# Fitting a helical minibinder to a glutamine amidotransferase domain

How does a helix grip a surface made mostly of loops and strands? Such a site can mix hydrophobic side chains, which favor burial, with polar groups that need a partner once water is displaced. That was the problem posed by our target, a glutamine amidotransferase domain-containing protein from Glomeromycetes.

The target sequence: MRSQKIFRTALLIADTPHPNIVEKYGDYYTQFTKFLQKGVVSSKKQIALDIKPYDVTKKEYPSEQELLDTEGIVITGSAASAHEDIPWINSLVEFVSSVIEKRPEVRMVGICFGHQIIARARGGQVIKNPLGWEVAVTEVSLTDIGKEILKTNRKSVRLQEMHKDIVSSIPPEFSNIGFTEICPIQGMIKDDHVLTFQAHPEFDSGVVKEIVNLRRDKRIFSSELAQKYLTAADYDVDDAWVGQKCVEFLTG

The starting minibinder, 68 residues long: MTPIERAIDRRLKAAIAGLVELAKAIGDLGNDPDNPDVQELKALFRKVYAEVFRLMAELEAEKRKRRQ

Here is the predicted structure of the unmutated complex.
């Protein structure tokens, strides 16, 4: 116990999953804790994560004093649209911008909606993708910068996707780390400070399938498209490796 | 930025503006997959997207020259 360093992470929770998902797979606190703990195991680092949740939809944030003790920030996904002008989203954009500008020692990871919020906070643009939804296991190609920063010879990583919005322009001082056929910016990097992924490395295949079924039932996905996504959700993923890279990035 | 980087950046910003306009036009037509105009606008969107990706790669390549 005394040989392990405690690494203090603020988890900015931007949504609550559907009750069916919460019952089987847990809320975002549970899902992200599991994802990050797998990353610690894979990294073989001697650390214990202290993950404190903040519900940013209710404008809950670390106080200034709590932020002084915070070493990393992780921002979750959300079904909300990161480009909308609504109070809690605007507050999140402002908080993220402030931390990036004023607290370079606090490392930040943004996932899906969190990736888009970071882009918006730093001068990028988020739009609805007219090419449609990107759903289930997708092969994300790595850029040369992505390979360099993630210290890998991999050409691509396979990750669960679930999004209709995209970052359409990368903020100044950021570099693109990946892309897919329909999404040109699948992640971003700024120095050793901010790392983002459009994908959902925290999602279990079952979580994706529940969302697909719910959206089929609401006629957002056709039955044919939903069946394609249900099949693809079972493909192999590289989420453990991405979790390792996120932990290595956060803990330096 | 160098003058070459600025020139690429201006082209990139223009291409991104084009993407946004195409996305708006597709949305104004309800993004109906059976509408021939939507199909054509999506084809144009894919072409401009390829240009955006190429320009981002060019800009990164120019930036890397300064770090070497």
């Amino acid at each position: 116990m005394r040989s392990q360093k405690i690494f203090r992470t603020a988890l900015l929770i931007a949504d609550t999953p559907h009750p069916n998902i919460v019952e089987k797979y847990g809320d975002y606190y549970t899902q992200f804790t599991k994802f990050l703990q797998k990353g610690v195991v894979s990294s073989k680092k001697q650390i214990a994560l202290d993950i404190k949740p903040y519900d940013v939809t209710k404008k809950e944030y670390p106080s200034e004093q709590e932020l002084l003790d915070t070493e990393g920030i992780v921002i979750t996904g959300s079904a909300a649209s990161a480009h909308e002008d609504i109070p809690w989203i605007n507050s999140l954009v402002e908080f993220v911008s402030s931390v990036i500008e004023k607290r370079p020692e606090v490392r930040m990871v943004g996932i899906c909606f969190g990736h888009q919020i970071i882009a918006r906070a730093r001068g990028g643009q988020v739009i609805k993708n007219p090419l449609g939804w990107e759903v289930a296991v997708t092969e994300v190609s790595l850029t040369d910068i992505g390979k360099e920063i993630l210290k890998t010879n991999r050409k691509s990583v396979r990750l669960q996707e679930m999004h209709k919005d995209i970052v359409s322009s990368i903020p100044p001082e950021f570099s693109n780390i990946g892309f897919t056929e329909i999404c040109p910016i699948q992640g971003m990097i700024k120095d050793d400070h901010v790392l983002t992924f459009q994908a959902h490395p925290e999602f279990d295949s079952g979580v994706v399938k529940e969302i697909v079924n719910l959206r089929r039932d609401k006629r957002i996905f056709s039955s044919e498209l939903a069946q394609k996504y249900l099949t693809a959700a079972d493909y192999d993923v590289d989420d453990a490796w991405v979790g390792q890279k996120c932990v290595e990035f956060l803990t330096g | 930025m160098t003058p070459i980087e600025r020139a690429i950046d201006r082209r990139l910003k223009a291409a991104i503006a084009g993407l946004v306009e195409l996305a708006k036009a597709i949305g104004d037509l309800g993004n109906d997959p059976d509408n021939p105009d939507v199909q054509e606008l999506k084809a144009l969107f894919r072409k401009v997207y390829a240009e955006v990706f190429r320009l981002m790669a060019e800009l990164e390549a120019e930036k890397r020259k300064r770090r070497q």

All structures and binding outcomes here were computed rather than measured. Each variant was ranked against the template, meaning the best design up to that point.

## Helix 2 along the target's loops

At the outset, the binder's second helix ran from target L131, past the loop spanning F179 to I185, to I145 and E148. Helix 1 lay against target S169 and P130.

We began on helix 2 with F53R, which ranked about level with the template. The binder's phenylalanine had rested against target F179, and arginine did too, presumably using its hydrocarbon stem or flat guanidinium group. An aromatic ring seemed dispensable, but the template kept F53.

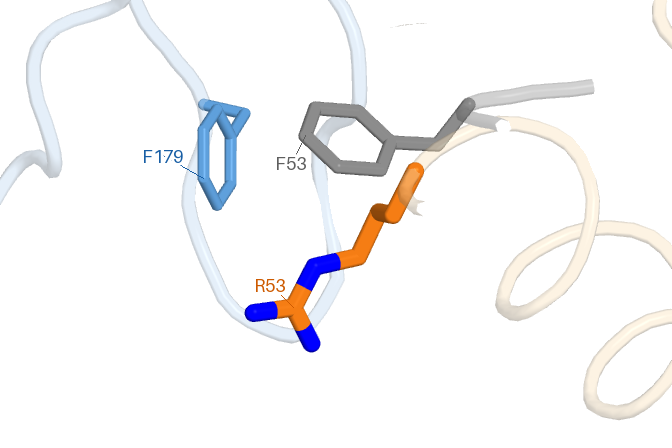
F53R beside target F179, with the old side chain in gray, the new one in orange and target residues in blue. Here and below, any dashes link polar atoms that lie close in one sampled model; the text goes by what most predictions agree on, which may be fewer bonds.

Farther along the helix, E60V ranked lower. Glutamate had touched target I145 and hydrogen-bonded to S175. Valine's side chain cannot form that bond, which may have mattered, although the variant could not be placed reliably enough to read its contacts.

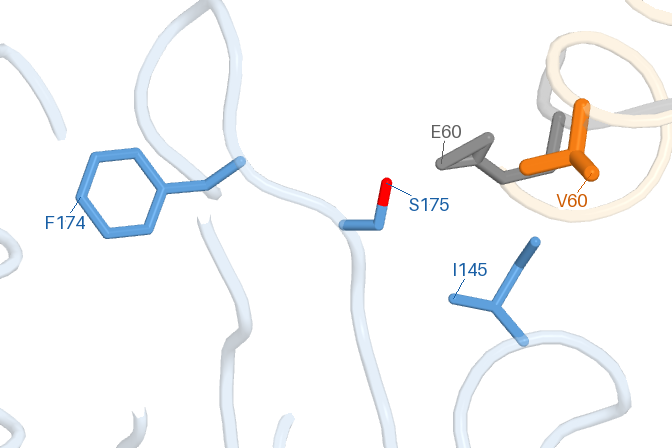
E60V laid onto the template's pose, near target I145, F174 and S175.

Back at position 53, F53E also ranked below the template. In place of a design with a ring against target F179, we had one with no dependable binding pose. Perhaps a carboxylate was harder to accommodate beside that hydrophobic residue than arginine's longer side chain had been.

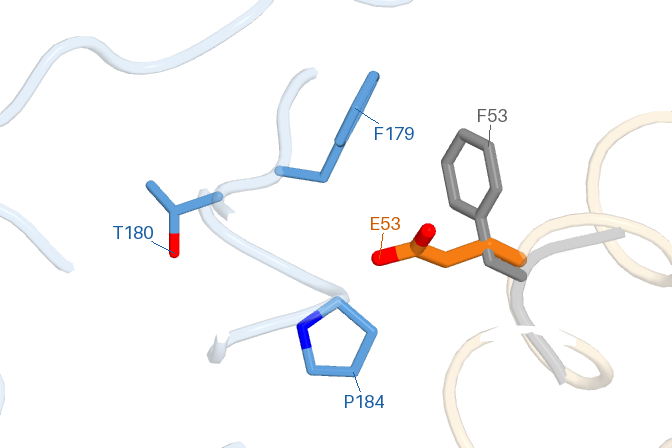
F53E laid onto the template's pose, near target F179, T180 and P184.

## The strands and the central loop

On helix 1, I16Q ranked far higher and became the template. Both isoleucine and glutamine lay against target S169, so the contacts did not explain the gain. One possibility was that an amide suited the surroundings of a serine better than a purely hydrophobic group did.

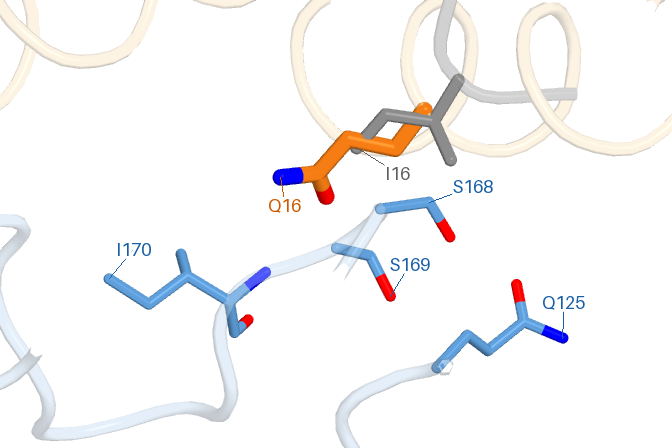
I16Q with target Q125, S168, S169 and I170.

With Q16 in place, Y49R on helix 2 ranked far lower. Tyrosine had stretched along target E181, I182, C183 and P184, hydrogen-bonding to the backbone of T180 and C183. Arginine bonded to the backbone of E181 and retained only the packing against P184. Elsewhere, binder Q16 reached target S168, while binder E60 lost its bond to S175. Trading hydrophobic coverage of this loop for a charge was a likely cost.

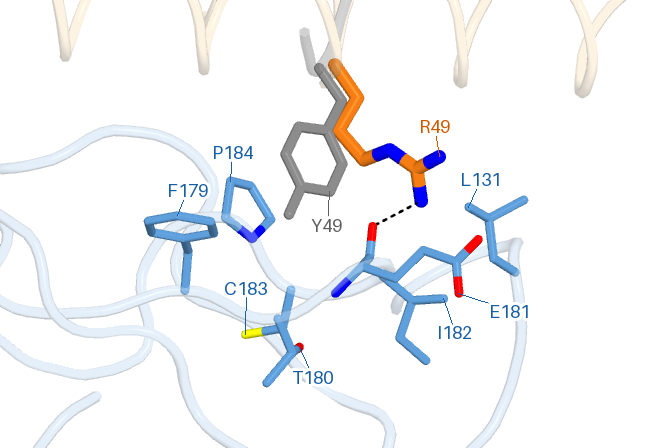
Y49R with target L131 and the loop from F179 to P184.

V20I, on helix 1, left the ranking essentially unchanged. Valine had only grazed target Q125, I127 and S168, whereas the slightly larger isoleucine settled against Q125. The closer contact brought no evident benefit, and V20 stayed.

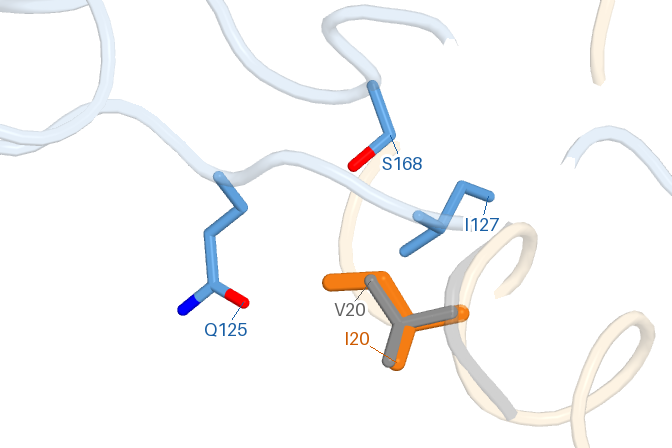
V20I facing target Q125, I127 and S168.

## Helix 2 beside target L131

The R46Y variant ranked lower than the template. The binder's arginine had leaned on target L131, but tyrosine gave up that contact and merely brushed E181. One helical turn away, binder Y49 also lost its hydrogen bond to the backbone of target C183.

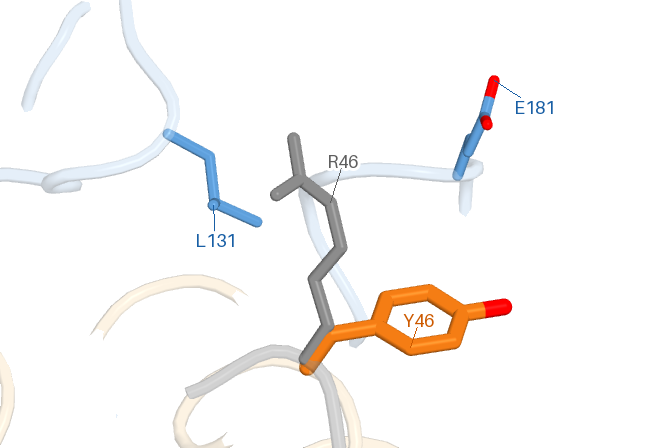
R46Y with target L131 and E181.

R46A ranked lower as well. Alanine made no lasting contact with the target, and the same bond from Y49 disappeared. Since a large ring and a small methyl group produced similar losses, arginine's flexible reach toward L131 was probably what counted. The template retained R46.

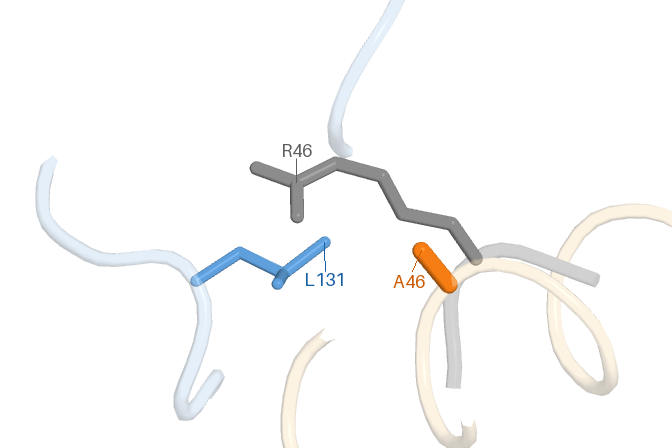
R46A beside target L131.

## The hydrophobic patch and its polar border

F53V ranked higher and joined Q16 in the template. Where phenylalanine had contacted target F179, valine met both F179 and P184, and binder V20 now pressed against target Q125. A smaller side chain gaining a neighbor suggested that the helices had seated themselves more snugly.

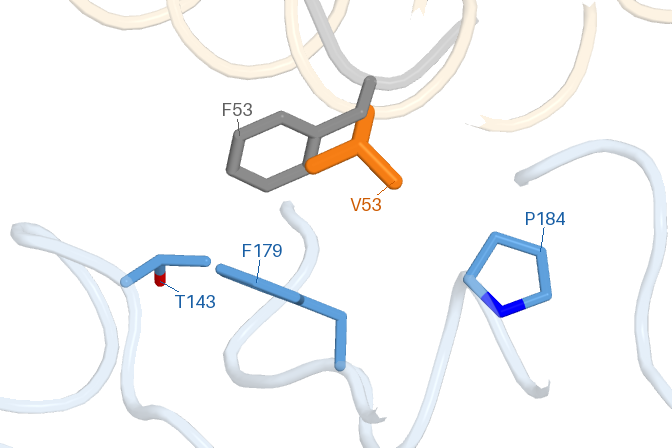
F53V with target T143, F179 and P184.

One turn along, M56Q lowered the ranking. Methionine had nestled among target I170, N176 and I185. Glutamine stayed against N176 and added a hydrogen bond to it, but lost both isoleucines. The new bond apparently did not repay the missing hydrophobic contact, and M56 remained.

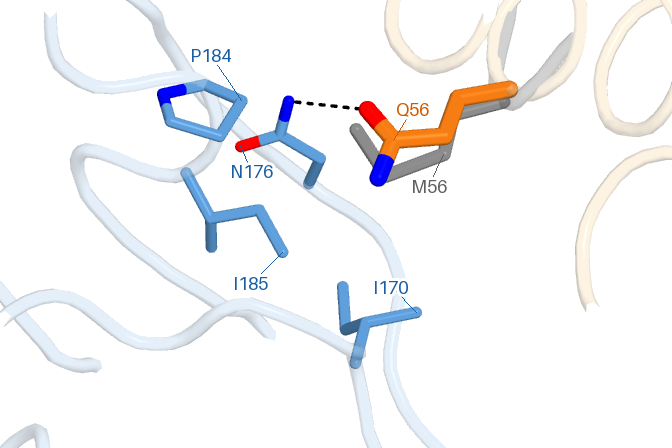
M56Q among target I170, N176, P184 and I185.

With E60I, the design ranked far lower. Isoleucine preserved glutamate's contact with target I145 but could not hydrogen-bond to S175. Taken together with E60V, this suggested that the position needed glutamate's polar tip, although the branched shape of both replacements might also have fitted poorly.

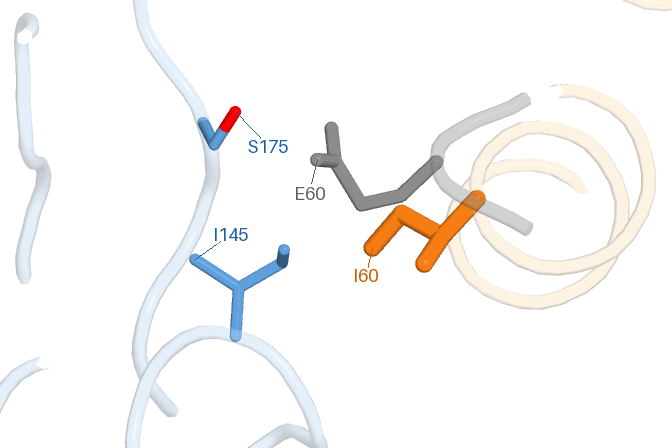
E60I with target I145 and S175.

Y49I ranked far higher, and we carried it forward alongside Q16 and V53. Isoleucine surrendered tyrosine's hydrogen bonds to the backbone of target T180 and C183, and its packing narrowed to I182 and P184. Helix 1 changed partners too: binder Q16 gained a hydrogen bond to the backbone of target I170, L19 met target S168, and V20 came away from target Q125 and I127.

Why would losing hydrogen bonds help? Tyrosine and isoleucine both covered target I182, which arginine had not, so hydrophobic fit may have mattered more than those bonds. The compact isoleucine may also have allowed helix 1 to sit more favorably.

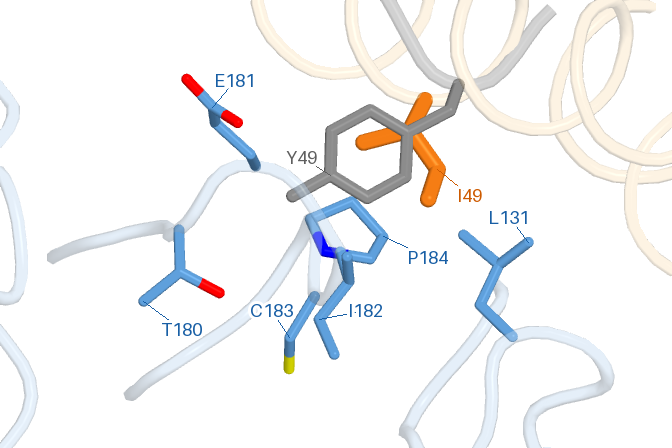
Y49I with target L131 and the loop from T180 to P184.

## The loops around target P130 and N176

Near the start of helix 2, K42A ranked about the same as this template. Lysine had lain against target L131, which alanine scarcely reached, and binder N31 lost its hydrogen bond to the backbone of target P130. Neither interaction appeared essential in this setting, though the mutation was not kept.

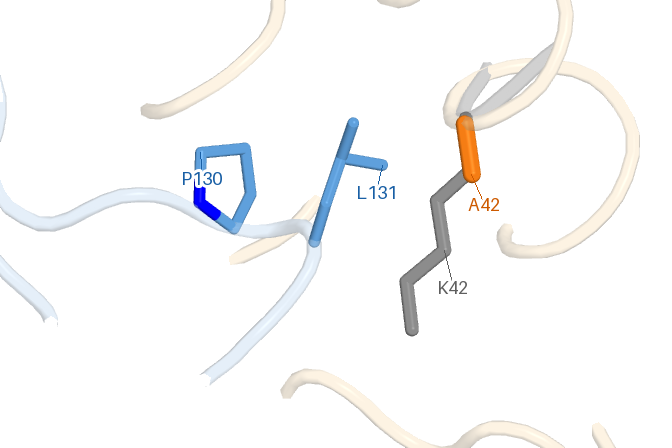
K42A beside target P130 and L131.

The ranking also held steady with F45L. Leucine covered target P130 and L131 as phenylalanine had, while binder L19 slipped away from target S168. Either hydrophobic side chain seemed adequate, and the template kept F45.

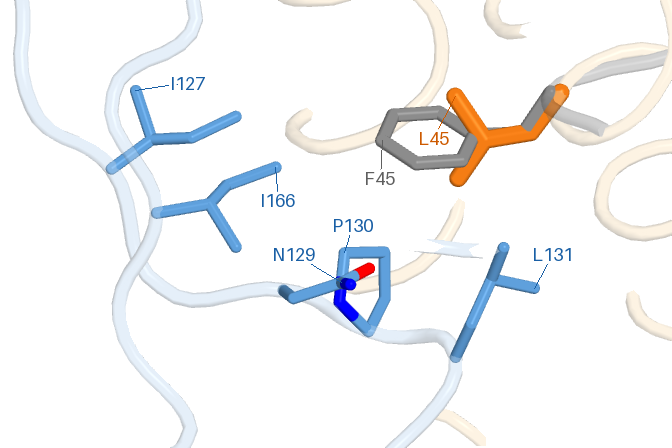
F45L with target I127, N129, P130, L131 and I166.

M56H came out roughly even with the template and was not adopted. Histidine lost methionine's contact with target I170, but still touched N176 and I185 and formed a hydrogen bond to N176. Holding on to I185 may explain why it was tolerated when glutamine was not, although the two were tested on different templates.

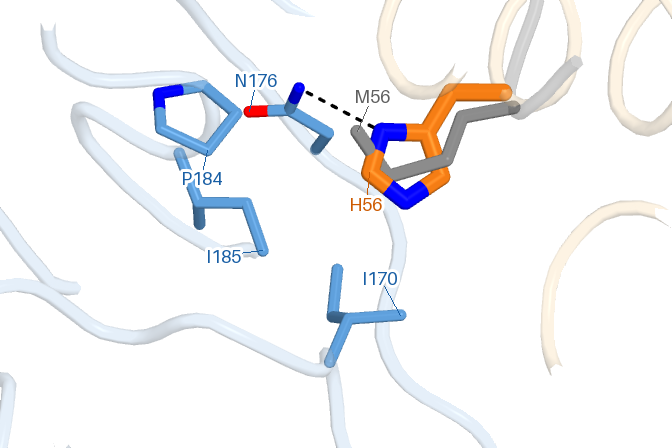
M56H among target I170, N176, P184 and I185.

## The interface as a whole

The best design overall was I16Q+Y49I+F53V, which ranked far higher than the start and had a confidently predicted interface.

Its sequence: MTPIERAIDRRLKAAQAGLVELAKAIGDLGNDPDNPDVQELKALFRKVIAEVVRLMAELEAEKRKRRQ

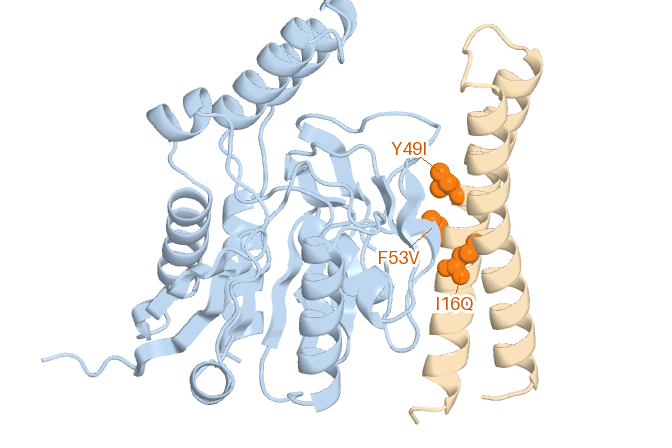
The whole final complex, with the target in pale blue, the binder in pale orange and the side chains of I16Q+Y49I+F53V as orange spheres.

So what did this target want? At the center, the predictions favored compact hydrophobic side chains on helix 2: isoleucine at binder position 49 against target I182 and P184, and valine at 53 against F179 and P184. Position 56 appeared to need a side chain that reached target I185, as methionine and histidine did.

Around that center, they favored longer polar residues on the binder: Q16 by target S169 and the backbone of I170, R46 against L131, and E60 bonded to S175. Position 45 accepted phenylalanine or leucine, while 20 and 42 each tolerated the mutation tried. Binder A23 and I26 rested on target P130, and R64 formed a salt bridge with target E148, but their importance went untested.

The predictions argued against arginine at binder position 49, glutamate at 53, glutamine at 56, tyrosine or alanine at 46, and branched hydrophobic residues at 60.